# Mutations in an antibody Fv designed against fluorescence recovery protein

Target, fluorescence recovery protein from Cyanophyceae: MMQVSEITWTETEKEIAQQAFKKAYDREIMALIDYVQDQSDKIAKIEDVWYLHDFLSARRHQIDGKYDYRYSVLLFVFAQLLKEGWLYLEDIQGLEREKVSKISALSRM

Starting Fv, with VH and VL each numbered sequentially: VH: QVQLQQSGAELMKPGASVKISCKATGYNVKDYYTEWVKQRPGHGLEWIGEIVPGIDLINYNEKFKGKATFTADTSSNTAYMQLSSLTSEDSAVYYCARFSLDSENSRFYWGQGTSVTVSS VL: DIKMTQSPSSMYASLGERVTITCKASQDINSKVSWFQQKPGKSPKTLIYRASNLADGVPSRFSGSGSGQDYSLTISSLEYEDMGIYYCLQNNIVPLTFGSGTKLEIK

Folding the sequences together gives this model.
Amino acid sequence: MMQVSEITWTETEKEIAQQAFKKAYDREIMALIDYVQDQSDKIAKIEDVWYLHDFLSARRHQIDGKYDYRYSVLLFVFAQLLKEGWLYLEDIQGLEREKVSKISALSRM
Amino acid sequence: QVQLQQSGAELMKPGASVKISCKATGYNVKDYYTEWVKQRPGHGLEWIGEIVPGIDLINYNEKFKGKATFTADTSSNTAYMQLSSLTSEDSAVYYCARFSLDSENSRFYWGQGTSVTVSS
Amino acid sequence: DIKMTQSPSSMYASLGERVTITCKASQDINSKVSWFQQKPGKSPKTLIYRASNLADGVPSRFSGSGSGQDYSLTISSLEYEDMGIYYCLQNNIVPLTFGSGTKLEIK
Repeated sequence: MMQVSEITWTETEKEIAQQAFKKAYDREIMALIDYVQDQSDKIAKIEDVWYLHDFLSARRHQIDGKYDYRYSVLLFVFAQLLKEGWLYLEDIQGLEREKVSKISALSRM
Repeated sequence: QVQLQQSGAELMKPGASVKISCKATGYNVKDYYTEWVKQRPGHGLEWIGEIVPGIDLINYNEKFKGKATFTADTSSNTAYMQLSSLTSEDSAVYYCARFSLDSENSRFYWGQGTSVTVSS
Repeated sequence: DIKMTQSPSSMYASLGERVTITCKASQDINSKVSWFQQKPGKSPKTLIYRASNLADGVPSRFSGSGSGQDYSLTISSLEYEDMGIYYCLQNNIVPLTFGSGTKLEIK
């Protein structure tokens, strides 16, 4: 079990984290919107509609659960977003160097 | 015991490239920062950047992007810095250093330095 | 980028004198400060890490202190072997940045 030390976030770091979190979220939502638009153009029968409904329901639950803005777990959230390609390391530059390296290490687990 | 052994002095012509090696002993290079530092007479110490091979983390000082390129060979436990398009401004002593990812062991271990001289 | 303002740039001191060198960071760096000594023709030697921790093999006359933006290195009783150039470094925020150095000479 990885031991998580008590982690302090400065006001500057909180601003960076909020912007990075929003950037990753906006990227994922834009990708989702693009996917829905593409699939909507391909609807030919009722089964296509039910597939899209089921997909969106599942995706909403995944996104709602993943984007958890509590500072106690934020390093893990950023690591997951980095692994999935929604967050880039450049988005979190300005955080303490140790936080950036921990996020990068966690993303490879 | 931790040791960093750097490659020997280099005399280079302008426009050439040079590759400096930093062989690590007593630890696995993949698990630590390898820092690169430039020192010109009268200019103090200047951080070039760092690499952590095991997590694919590379940070360059913006001043050295395009000038310096970091690589590592984990099978030989050696980190490398390549300097491209050499000019007289690149004449310096270059150091590698090890730094831990764990803040409790945030101590630098320095290589002996590599002198690079770029002749006009 | 975090600027490390080191002072003085040079100084003369007598044997046995208490010497203090300061570094001021342009923002809070969470005590992520190292101090190095460099003698002519040699690589830097780590004296202090994480603001106040004495590195192995460094004489106890060396100490570090400070927090937030303000840090200092103190030599309690100067000896001949302490001549050289001293640097601070912040390692909290990339890019890592050094102070400009303090040349310490003995009268």

Nothing here is measured in the laboratory: all structures and changes in binding are computed predictions.

## VH L57T/F99W and VL N30V

VH L57T/F99W with VL N30V is expected to reduce affinity relative to the starting design. Originally, VH L57 in CDR-H2 rests against target S101, VH F99 in CDR-H3 lies against target R97, and VL N30 in CDR-L1 grazes target E96. The mutant has no reliably modelled binding position, so its contacts cannot explain the result. The starting design is kept.

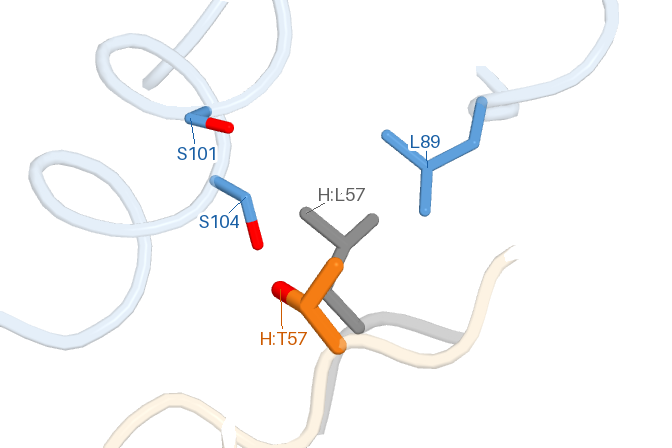
VH L57T near target L89, S101 and S104, with the old side chain in gray, the new one in orange and target residues in blue. Dashes in these pictures mark polar contacts in a single prediction; only those that persist from model to model count as bonds in the text.

## VH I55V

The CDR-H2 mutation VH I55V is expected to reduce affinity. Isoleucine lies against target A105 and R108, and its backbone hydrogen-bonds to target S104. Valine touches the same residues but lacks the hydrogen bond, suggesting that the shorter side chain seats the loop less well on this helix. VH I55 stays.

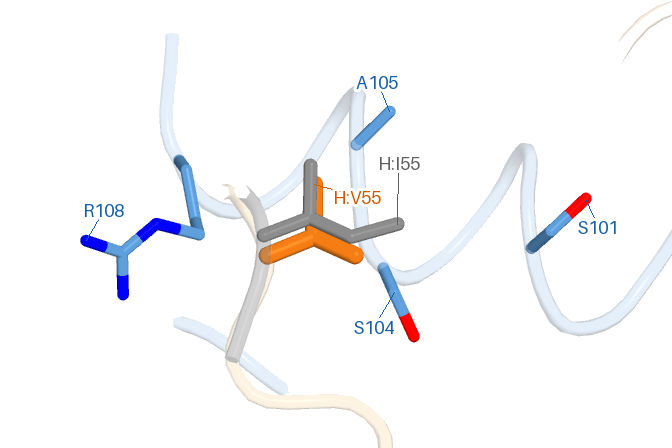
VH I55V with target S101, S104, A105 and R108.

## VL K32Y/N92R/V94E

With VL K32Y/N92R/V94E, affinity is expected to fall. In the starting design, VL K32 forms a salt bridge with target E98, VL N92 makes a backbone-to-backbone hydrogen bond with target R97, and VL V94 lies against that arginine. Tyrosine cannot supply the lysine's charge, but the mutant's placement is too uncertain to show what goes wrong. None of the mutations is retained.

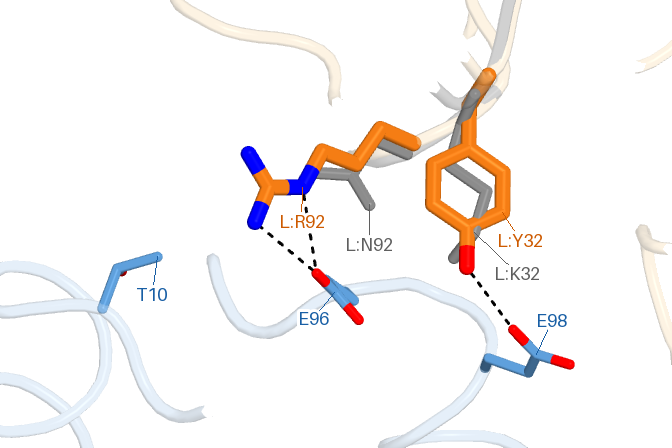
VL N92R and K32Y near target T10, E96 and E98.

## VH L57I and VL I93W

Combining VH L57I with VL I93W is expected to enhance affinity. In CDR-L3, VL I93 contacts only target E96, whereas tryptophan spreads across target T10, E13, L95 and E96. VL N92 also gains a hydrogen bond to target E96, and the contact at VH 57 shifts from target S101 to S104. The broad indole ring plausibly buries more surface, although the two mutations are not tested separately. This becomes the best design so far.

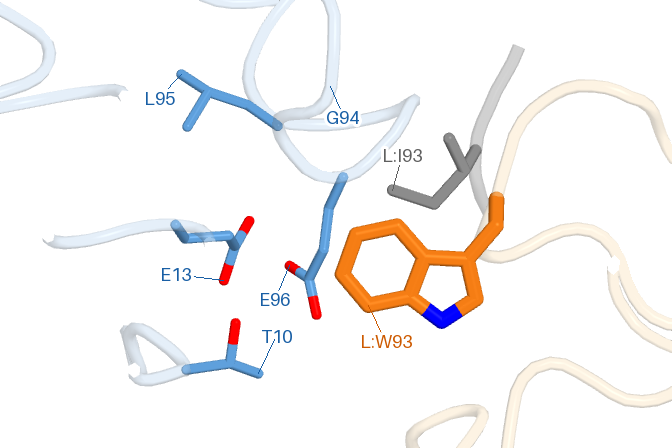
VL I93W with target T10, E13, G94, L95 and E96.

## VH L101A

VH L101A, in CDR-H3, is expected to reduce affinity sharply. Leucine and alanine both make only marginal contact with target E98 and S101, and the mutant even gains a hydrogen bond from the VL N91 backbone to target R97. These contacts do not explain the loss, though the larger side chain may support the loop's shape. The mutation is dropped.

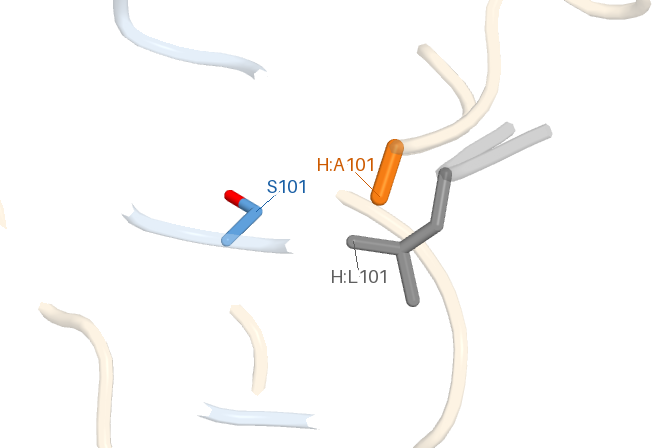
VH L101A beside target S101.

## VH F99T

Replacing phenylalanine with threonine, VH F99T, is expected to enhance affinity. The aromatic ring lies against target R97, while threonine hydrogen-bonds to it. A small polar residue may suit the space around the arginine's charged group better than a bulky nonpolar one. The mutation joins the best design so far.

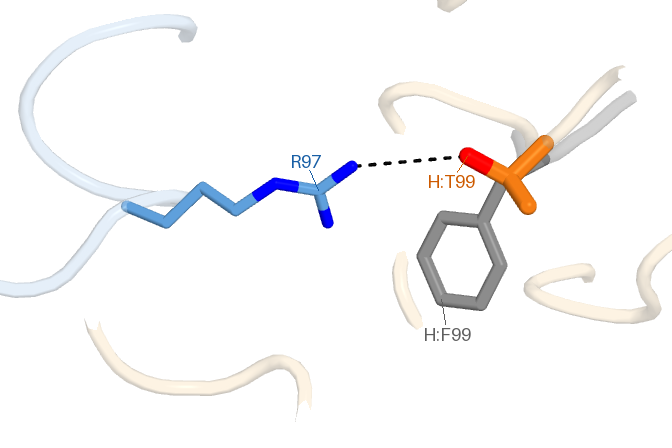
VH F99T beside target R97.

## VH E35V/L101I and VL N92S

For VH E35V/L101I together with VL N92S, the expected effect is enhanced affinity. Valine at VH 35 in CDR-H1 gives up a salt bridge to target R97 and hardly reaches it. VH I101 settles against target S101, which leucine only grazed. VL S92 has less surface contact with target E96 than asparagine but preserves the hydrogen bonds to target E96 and R97.

Elsewhere, VH D102 gains a salt bridge to target K102, and VL K32 now lies against target E96 and pairs with its charge. These gains may outweigh the lost bridge, but no single mutation can be credited. All three enter the best design so far.

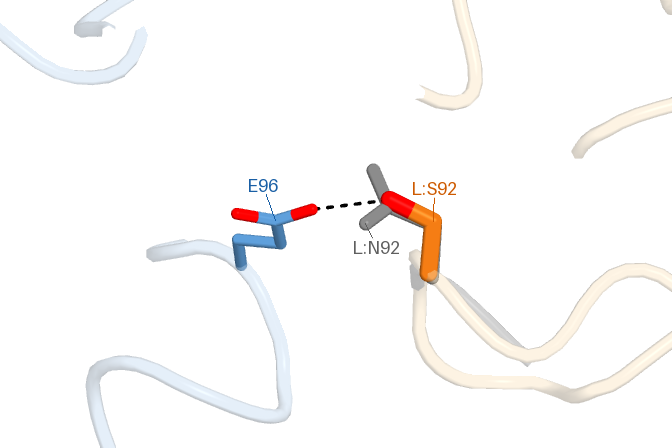
VL N92S beside target E96.

## VH Y33W

VH Y33W, in CDR-H1, is expected to reduce affinity. Tyrosine lies against target R97 and hydrogen-bonds to target S101, and tryptophan preserves only the arginine contact. VH I57 gains contact with target V100, but the bridge from VH D102 to target K102 disappears. A larger ring apparently cannot make up for these polar interactions, and tyrosine is retained.

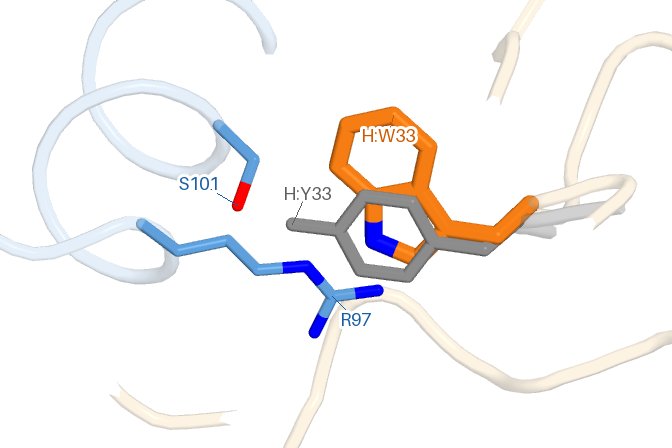
VH Y33W with target R97 and S101.

## VH I57D

VH I57D brings a large expected reduction in affinity. In the best design so far, isoleucine covers target S101 and S104. Aspartate trades that packing for a hydrogen bond to target S101, and VH I55 loses its backbone hydrogen bond to target S104. Placing a charge against this uncharged patch probably costs more in lost hydration than the new bond repays. VH I57 stays.

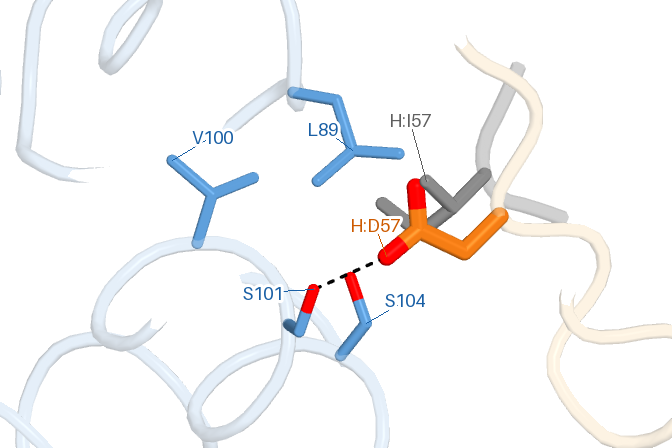
VH I57D with target L89, V100, S101 and S104.

## VH D102S and VL S92G

Pairing VH D102S with VL S92G is expected to reduce affinity considerably. Serine at VH 102 removes a close approach of like charges with target E98, but also the salt bridge to target K102. Glycine at VL 92 keeps the backbone bond to target R97 and loses the hydrogen bond to target E96. In addition, VL K32 no longer rests against target E96, nor VL W93 against target T10. Either mutation could be responsible, and neither is kept.

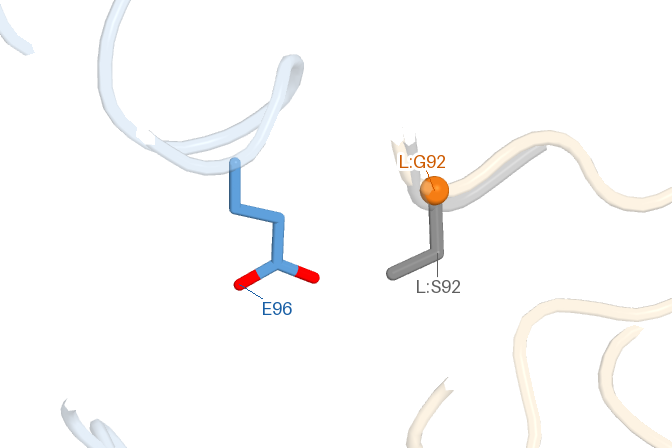
VL S92G beside target E96.

## VH D102I

On its own, VH D102I is expected to reduce affinity. Isoleucine touches target K102 but cannot form aspartate's salt bridge. Although the repulsion between VH D102 and target E98 is gone, VH E104 now approaches that glutamate instead. The charge pair appears to be worth more than nonpolar contact here, so aspartate remains.

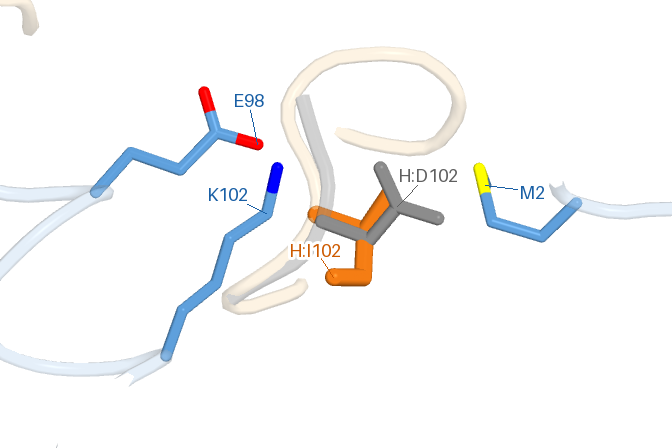
VH D102I with target M2, E98 and K102.

## VH G54K and VL W93I

When VH G54K accompanies VL W93I, affinity is expected to drop substantially. Lysine loses the glycine's backbone hydrogen bond to target R108 and places a positive charge near that arginine. Isoleucine at VL 93 retains only target E96 from the patch that tryptophan covers. VH D56 gains contact with target R108, but VL K32 loses its packing with target E96, and VL N91 its backbone bond to target R97. Both mutations plausibly contribute, and both are discarded.

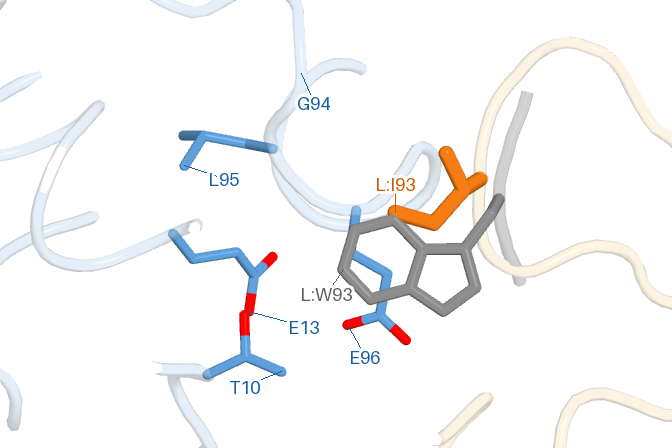
VL W93I with target T10, E13, G94, L95 and E96.

## VL K32R/L96E

VL K32R/L96E is expected to reduce affinity. Arginine preserves the salt bridges to target E96 and E98 but lacks the lysine's packing with target E96. Glutamate at VL 96, like leucine, lies against target R97 and also adds a salt bridge, while VH E50 gains contact with the same arginine. The contacts do not clearly account for the outcome, though burying another carboxylate near VH E50 may be costly. The best design so far is unchanged.

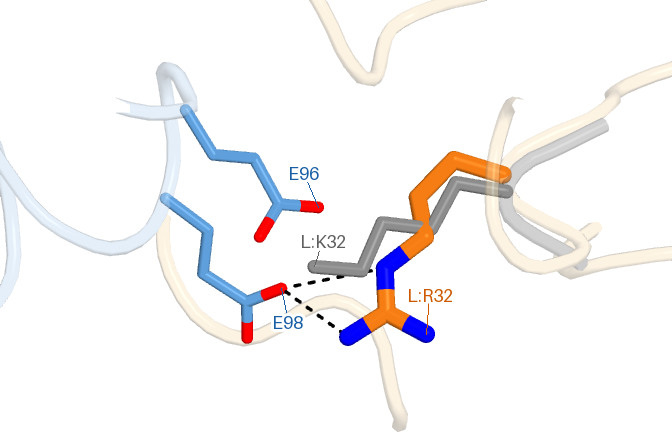
VL K32R with target E96 and E98.

## VH Y33S

Shortening the side chain with VH Y33S is expected to reduce affinity. Serine scarcely reaches target R97 and loses the hydrogen bond to target S101. As with tryptophan, VH I57 picks up target V100 while the bridge from VH D102 to target K102 is lost. Together, the two substitutions suggest that this position needs a ring that also holds a hydroxyl within reach of the target. Tyrosine stays.

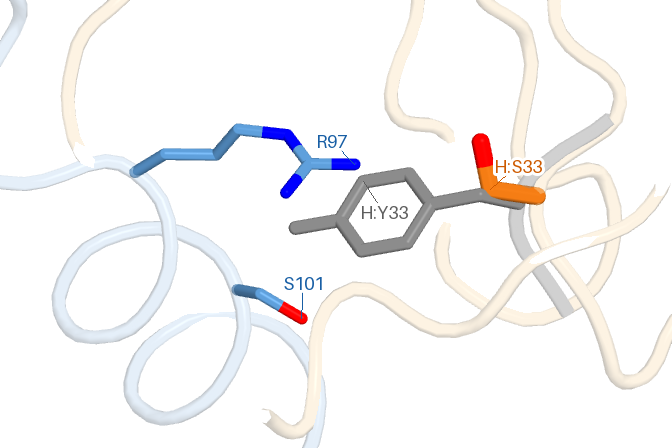
VH Y33S with target R97 and S101.

## VH I55N

Under VH I55N, affinity is expected to decline. Isoleucine now spans target S101, S104, A105 and R108. Asparagine keeps the backbone hydrogen bond to target S104 but rests only against target A105, and VL W93 loses contact with target T10. Since valine also fares worse, both nonpolar character and reach seem to matter here. The mutation is not adopted.

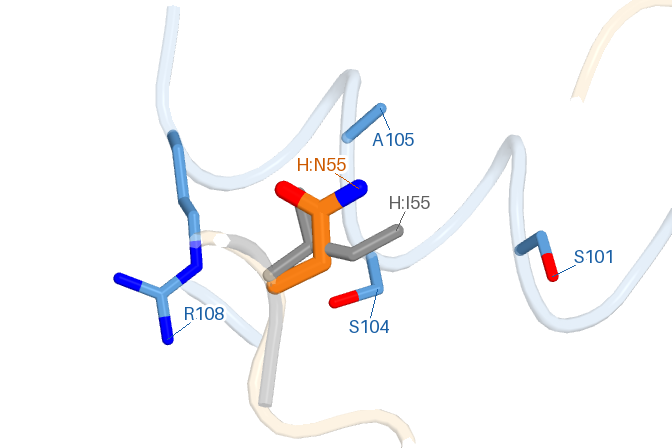
VH I55N with target S101, S104, A105 and R108.

## VH I55S/I57L/E104D

The combination VH I55S/I57L/E104D is expected to reduce affinity. Serine at VH 55 retains only the contact with target R108 and loses the backbone bond to target S104. Leucine at VH 57 covers the same serines as isoleucine, and neither acidic residue at VH 104 contacts the target consistently.

VH D56 gains contact with target L89, and VH I101 a backbone hydrogen bond to target S101. However, VH Y33 loses its hydrogen bond to target S101, and the salt bridges from VH D56 and D102 to target R108 and K102, respectively, break. VH I55S is a plausible cause but is not isolated. None of the mutations is carried forward.

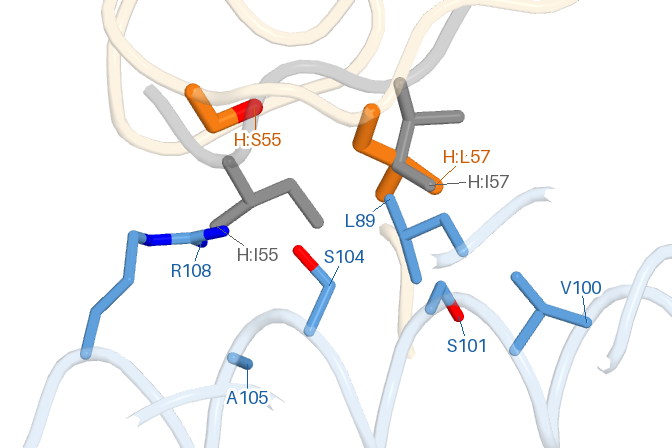
VH I57L and I55S with target L89, V100, S101, S104, A105 and R108.

## Overall best design

The overall best design carries VH E35V/L57I/F99T/L101I and VL N92S/I93W. Its interface is modelled with confidence, and it is expected to enhance affinity greatly over the starting Fv.

Final sequence: VH: QVQLQQSGAELMKPGASVKISCKATGYNVKDYYTVWVKQRPGHGLEWIGEIVPGIDIINYNEKFKGKATFTADTSSNTAYMQLSSLTSEDSAVYYCARTSIDSENSRFYWGQGTSVTVSS VL: DIKMTQSPSSMYASLGERVTITCKASQDINSKVSWFQQKPGKSPKTLIYRASNLADGVPSRFSGSGSGQDYSLTISSLEYEDMGIYYCLQNSWVPLTFGSGTKLEIK

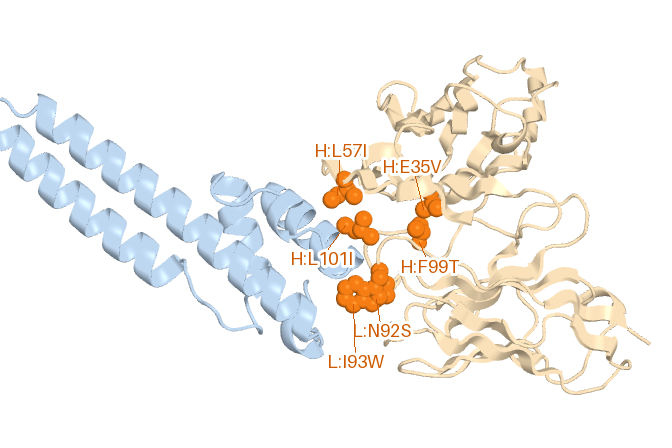
The final complex, with the target in pale blue, the Fv in pale orange and side chains that differ from the start as orange spheres.

## What the predictions favor

Target R97 is the center of the modelled interface. The predictions favor surrounding it with tyrosine at VH 33, glutamate at VH 50, nonpolar VL V94 and L96, and backbone hydrogen bonds from VL N91 and S92. Threonine is preferred to phenylalanine at VH 99, although its hydrogen bond is not evident in the final complex. More acidic partners for this arginine are not necessarily better: the design that removes VH E35 improves, and the one that adds VL E96 declines, each alongside other mutations.

Along the target helix from S101 to R108, the predictions favor isoleucine at VH 55, 57 and 101, with VH G54 providing a backbone hydrogen bond. Nearby charges are met by VH D56 for target R108, VH D102 for target K102, and VL K32 for target E96 and E98. VH S103 and VL S92 add hydrogen bonds to target E98 and E96, respectively, and tryptophan at VL 93 extends the interface to target T10, E13 and L95.

The predictions most clearly disfavor aspartate at VH 57 and alanine at VH 101. They also argue against smaller or polar residues at VH 55, replacing tyrosine at VH 33, and removing the charge at VH 102.